# Refining a minibinder for a Ureaplasma transferase

The surface our binder covers is mostly helical, with exposed hydrophobic side chains bordered by charged ones and a loop to one side. It belongs to our target, a 4'-phosphopantetheinyl transferase superfamily protein from Ureaplasma. Every structure and outcome here is a model's prediction, untested by experiment.

Target sequence: MQLRHGIDLINLQRKELKNNILAKRVLTKNEYQFYLNHSNSSWVLGVIFSCKEAVMKAFYLQYLYDDIEIKITKGPWLVHIKNQPTNLILTTSFEDNLMIASVIGHL

Starting binder, 72 residues: DIEELEELNEVGEENVEDVKSPVLKKVIKKDLKNIKRLIKAVKKNGGDPELIKALRELLIEINEDIRELLSQ

In silico complex, binder last:
Amino acid sequence: MQLRHGIDLINLQRKELKNNILAKRVLTKNEYQFYLNHSNSSWVLGVIFSCKEAVMKAFYLQYLYDDIEIKITKGPWLVHIKNQPTNLILTTSFEDNLMIASVIGHL
Amino acid sequence: DIEELEELNEVGEENVEDVKSPVLKKVIKKDLKNIKRLIKAVKKNGGDPELIKALRELLIEINEDIRELLSQ
């Protein structure tokens, strides 16, 4: 059994999180709609971006950003890759302006 | 046309180095690297015409985004 793990730390106050070009390069179509409709769009972009960075660290950058979709839910957040659900465990933690995303599993 | 894809990817790789934002530079470089891997796979094994078209459109869009970033 070969478990993979990835972790990412982000400052949610980074000014790049207000840059629409970053949103266009990072977010899937579904994520972009959620981002546009959310009252705190910079937060949405930042958390999704960090989760995708954690996924990419776990799996050696073998996916485009658009291949990875983060489902922000009331329960555990979910990771879909190439439109397929995964069994990856995604955990987030927040303190002040900082967020840690942790991804554990195998594909 | 695979040669066009390679040229678009190379132009993007050259120009992205001048992007000032470290975050945007990193994001775009990661996609360009993975697109390069996809182009090589298509060249070796032949490719779905729809995949080639999608890669071309994506590379054009990325290069436009780079140009906009360089103008800032």

The binder's second helix lies across target L22, F49 and Y65, while its third meets target I21 and R25. Each change is to the binder, and each variant is built on, and compared with, the best design so far.

## 1. I62→M

I62→M appears, in the model, to impair binding severely. On the third helix, I62 rests against target R25, but the methionine variant yields no reliable pose. Perhaps a flexible chain supports that arginine less well than a branched one.

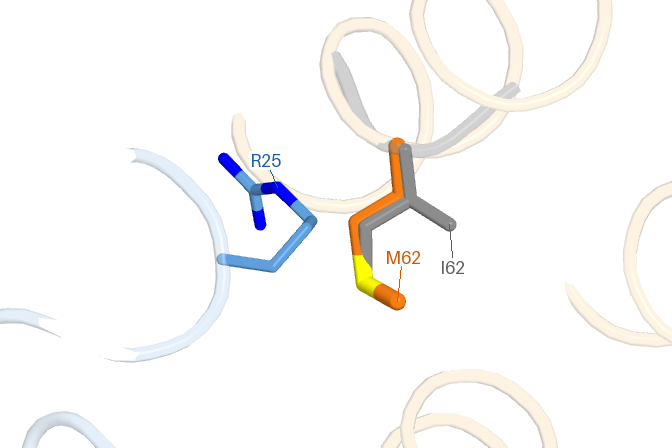
I62→M near target R25, overlaid on the earlier pose, with the old side chain gray, the new one orange and the target blue. In every panel, a dashed line is a polar contact in that particular model; only those that persist from model to model count as bonds in the text.

## 2. V27→S

Predicted affinity after V27→S drops sharply. V27, on the second helix, nestles among target L22, V26, F49 and Y65. With serine the model cannot place the binder convincingly, plausibly because a small hydroxyl group suits this greasy patch poorly.

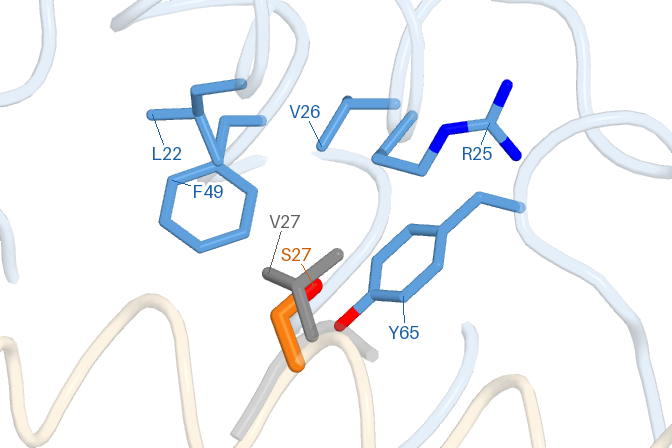
V27→S overlaid on the earlier pose, near target L22, V26, F49 and Y65.

## 3. D65→Q

In simulations, the D65→Q variant is predicted to bind far less favorably. Binder D65 touches target I21 and forms a salt bridge with R25. Glutamine is longer and neutral, and either difference might explain why no dependable pose emerges.

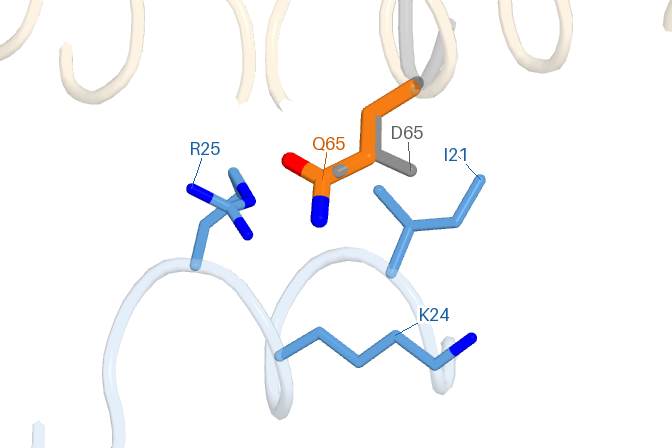
D65→Q overlaid on the earlier pose, near target I21, K24 and R25.

## 4. K30→R

K30→R probably tightens binding, the model predicts. The lysine, on the second helix, pairs with target E53 and leans on L61 and Y65. Arginine keeps all this, reaches M56 and hydrogen-bonds to Y65, so its broader tip may fit the site more fully. We carry R30 forward.

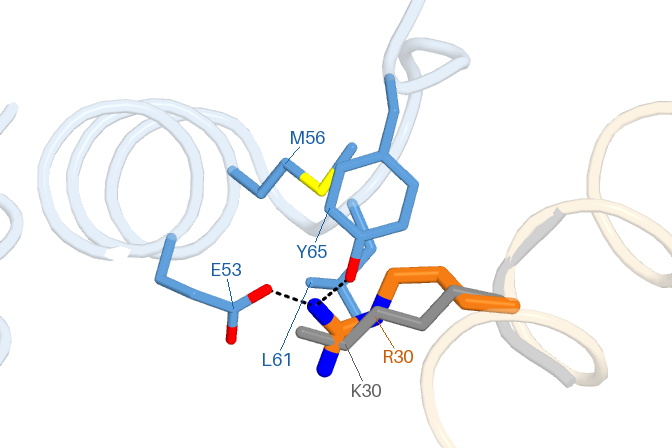
K30→R beside target E53, M56, L61 and Y65.

## 5. D31→N and L38→Q

Together, D31→N and L38→Q appear to improve predicted binding. D31 touches target L64 and hydrogen-bonds to the backbone of Y65. N31 instead lies against target R25 and bonds to its backbone, something an amide can do as donor or acceptor. L38 only grazes target L64, and Q38 makes no lasting contact.

Binder V27 also gains target R25, N34 trades its backbone hydrogen bonds for packing on target L64, and R30 leaves target L61. We keep both changes, though neither can claim the credit alone.

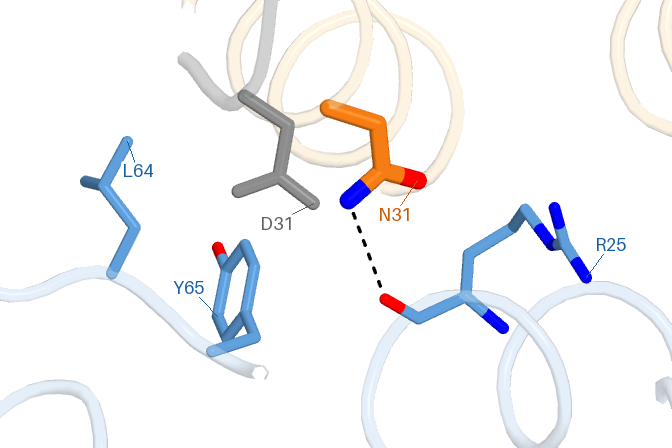
D31→N beside target R25, L64 and Y65.

## 6. L24→G and K26→Q

Computed affinity after L24→G and K26→Q is greatly reduced. On the second helix, L24 covers target I21 and L22, whereas glycine merely brushes L22. K26's salt bridge to target E53 becomes a neutral hydrogen bond. Binder R30 also loses its hydrogen bond to target Y65, and binder D65 a salt bridge to target K24. Either change could be responsible.

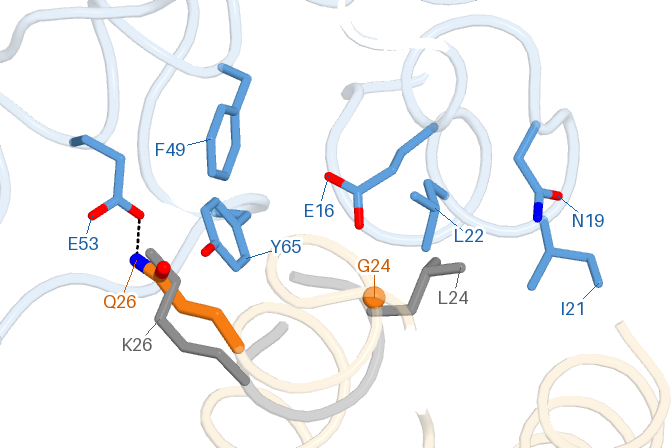
L24→G and K26→Q near target I21, L22 and E53.

## 7. L24→I and L69→R

From simulations of the complex, the variant with L24→I and L69→R is expected to bind much less favorably. Both leucines touch target I21, and L24 also meets L22. Isoleucine branches closer to the backbone and arginine brings charge to a hydrophobic contact, but without a credible pose we cannot separate their effects.

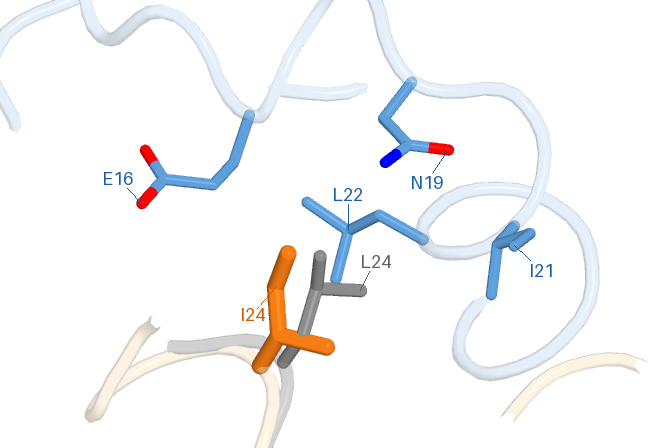
L24→I overlaid on the earlier pose, near target I21 and L22.

## 8. I62→M

I62→M, now alongside R30, N31 and Q38, probably leaves the binder holding far less tightly, by prediction. Isoleucine still lies against target R25, and methionine again gives no trustworthy pose. The repeat suggests that shape matters here as well as hydrophobicity.

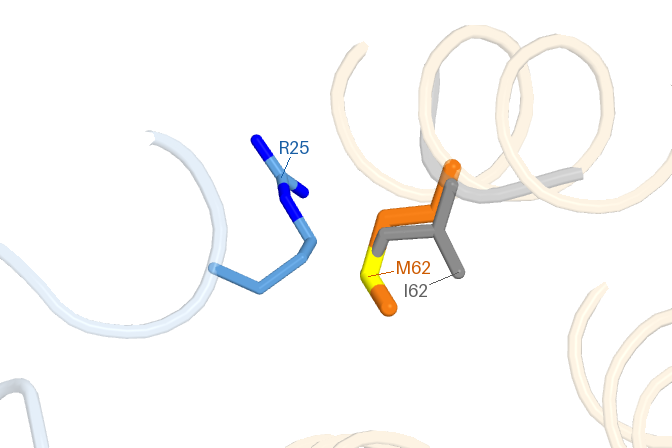
I62→M overlaid on the earlier pose, beside target R25.

## 9. N34→M and L69→Y

N34→M with L69→Y appears to damage modelled binding badly. N34 sits against target L64, and L69 against target I21. Both replacements are larger and might crowd their neighbors, though the pose is too uncertain to show this.

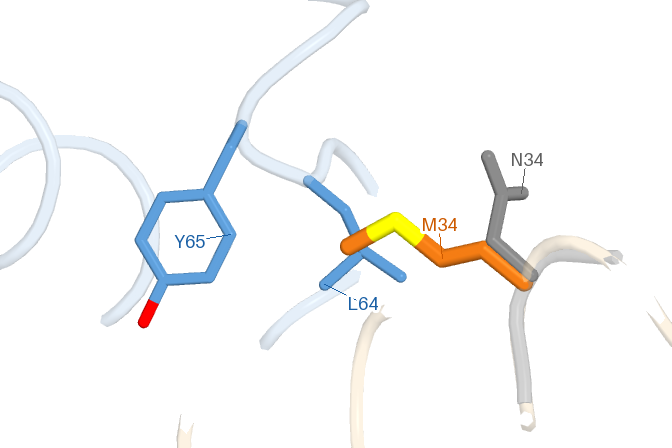
N34→M overlaid on the earlier pose, near target L64 and Y65.

## 10. K26→R and D65→Y

Expected affinity after K26→R and D65→Y falls steeply. K26 pairs with target E53, while binder D65 touches target I21 and bridges K24 and R25. No reliable pose remains. Arginine preserves its charge, so we might suspect the bulky, neutral tyrosine, but the pair cannot settle that.

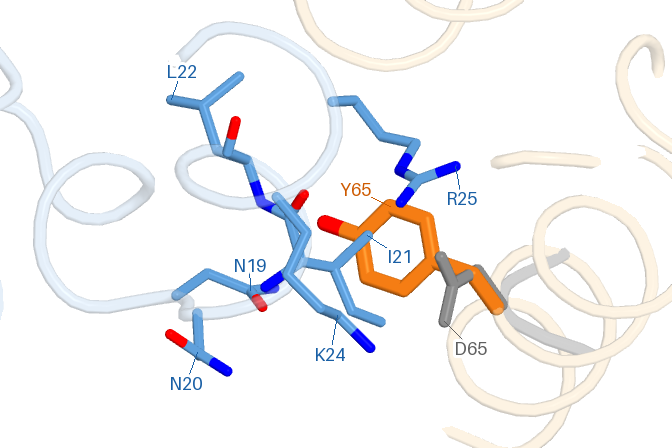
D65→Y overlaid on the earlier pose, near target I21, K24 and R25.

## 11. E10→A and I52→L

In simulations, the variant with E10→A and I52→L is predicted to bind more favorably. These positions, on the first and third helices, make no sustained target contact before or after, so contacts offer no explanation. Both new residues favor helices and might steady the fold. This becomes the best design so far.

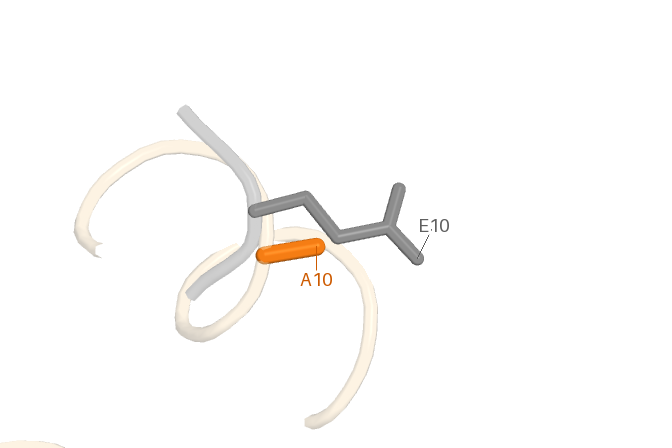
E10→A, with no target residue close enough to draw.

## 12. S21→A and L69→F

The prediction is that S21→A and L69→F probably loosen binding a great deal. S21, in a binder loop, hydrogen-bonds to target E16, which alanine's side chain cannot do. Phenylalanine puts a ring where L69 meets target I21. The model finds no convincing pose, and either change may contribute.

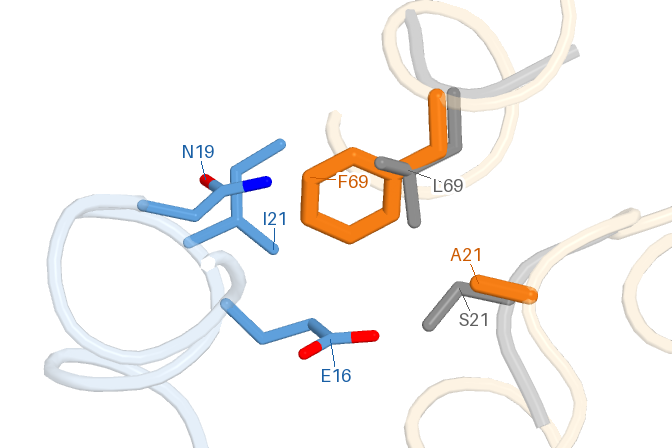
L69→F and S21→A overlaid on the earlier pose, near target E16, N19 and I21.

## 13. I28→D and N31→Q

I28→D with N31→Q appears to weaken predicted binding greatly. I28 only skims target R25, while D28 presses against it and forms a salt bridge. Q31 gives up N31's contacts with R25 for target L64 and Y65. The binder shifts: its R30 gains target M56, but V27 loses target L22, and R30 and K33 lose target L64. The new salt bridge seemingly cannot pay for the rearrangement.

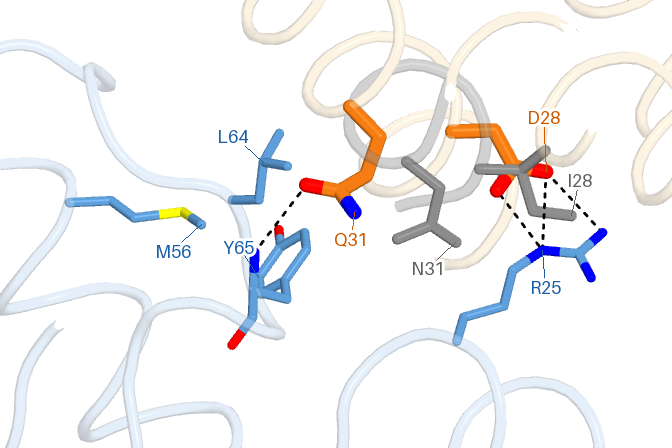
N31→Q and I28→D near target R25, M56, L64 and Y65.

## 14. L24→E

Predicted affinity after L24→E is reduced. Leucine's contacts with target I21 and L22 disappear, and glutamate instead touches E16 and hydrogen-bonds to N19. Binder V23 loses target E16, and R30 and K33 lose target L64. A polar contact seems a poor trade for hydrophobic cover here.

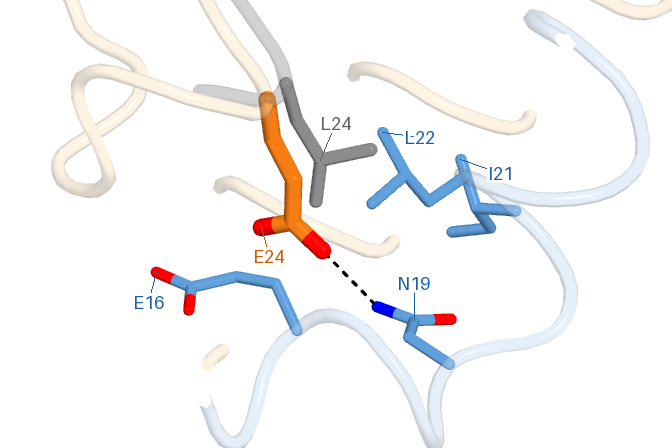
L24→E near target E16, N19, I21 and L22.

## 15. N31→D and D65→A

With the complex simulated, the variant with N31→D and D65→A is predicted to bind less favorably. Residue 31 swings from target R25 back to L64 and the Y65 backbone. A65 scarcely reaches target I21 and R25, and both salt bridges vanish. Binder I35 and L58 take over from R30 and K33 at target L64, and V27 loses target R25. The loosened hold around that arginine may be the cost.

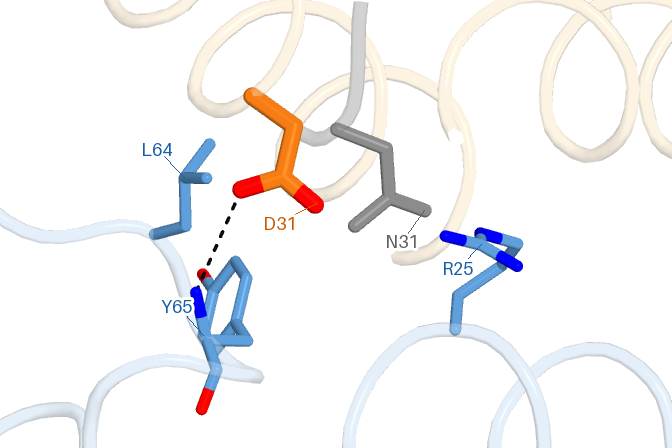
N31→D near target R25, L64 and Y65.

## 16. L24→F

L24→F probably leaves the binder much less tightly bound, according to the model. Where leucine meets target I21 and L22, phenylalanine ends up in a different pose altogether, against target S93, F94, E95, L98 and I100. We might infer that the ring fits the original site poorly.

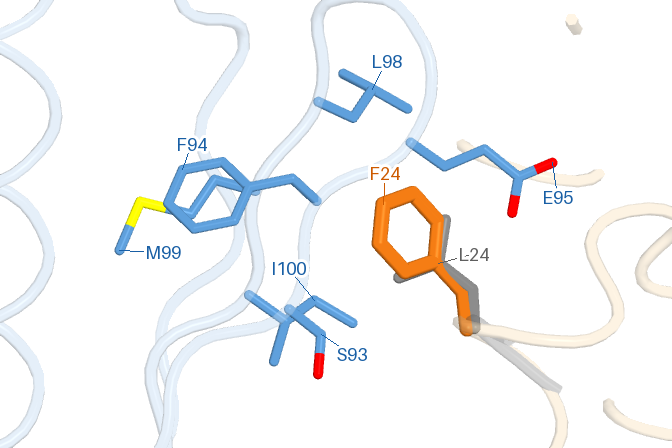
L24→F with the old binder overlaid on the new pose, near target F94, L98 and I100.

## 17. R30→M

R30→M appears to have little effect on predicted binding. Arginine pairs with target E53, touches L64 and Y65, and hydrogen-bonds to Y65. Methionine gives up the polar bonds but lies against M56, L61 and Y65, so hydrophobic packing may compensate. We retain R30.

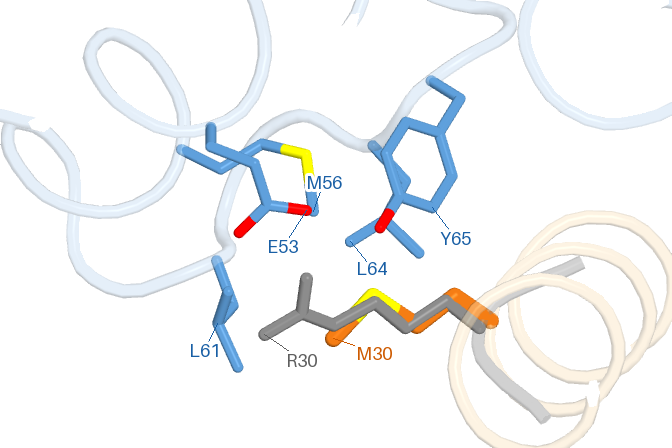
R30→M among target E53, M56, L61, L64 and Y65.

## What this target wants

The best design overall is variant 11, carrying E10→A, K30→R, D31→N, L38→Q and I52→L. It has a confidently modelled interface and is predicted to bind far better than the start.

Final binder: DIEELEELNAVGEENVEDVKSPVLKKVIKRNLKNIKRQIKAVKKNGGDPELLKALRELLIEINEDIRELLSQ

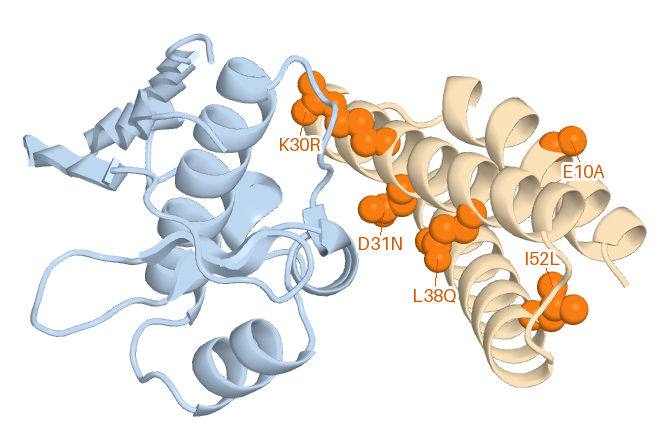
The final complex, with the target pale blue, the binder pale orange and the changed side chains as orange spheres.

The predictions favor modestly sized hydrophobic side chains at the center: binder V23, L24 and V27 over the target patch around L22, I62 against target R25, and L69 against target I21. Position 30 suits a long side chain lying along target Y65, either arginine or methionine.

Around these, the favored design places acidic E61 and D65 by target R25, K26 by target E53, and S21 by target E16. Its N31 bonds to the backbone of target R25, and R37 to that of target L61 and Q62. Support for S21, K26, N31 and L69 comes only from paired changes, and V23, R37 and E61 are never varied.

The predictions argue against serine at 27, methionine at 62, a ring or an acid at 24, and replacing the aspartate at 65. They also counsel against gaining one salt bridge at the expense of the surrounding packing.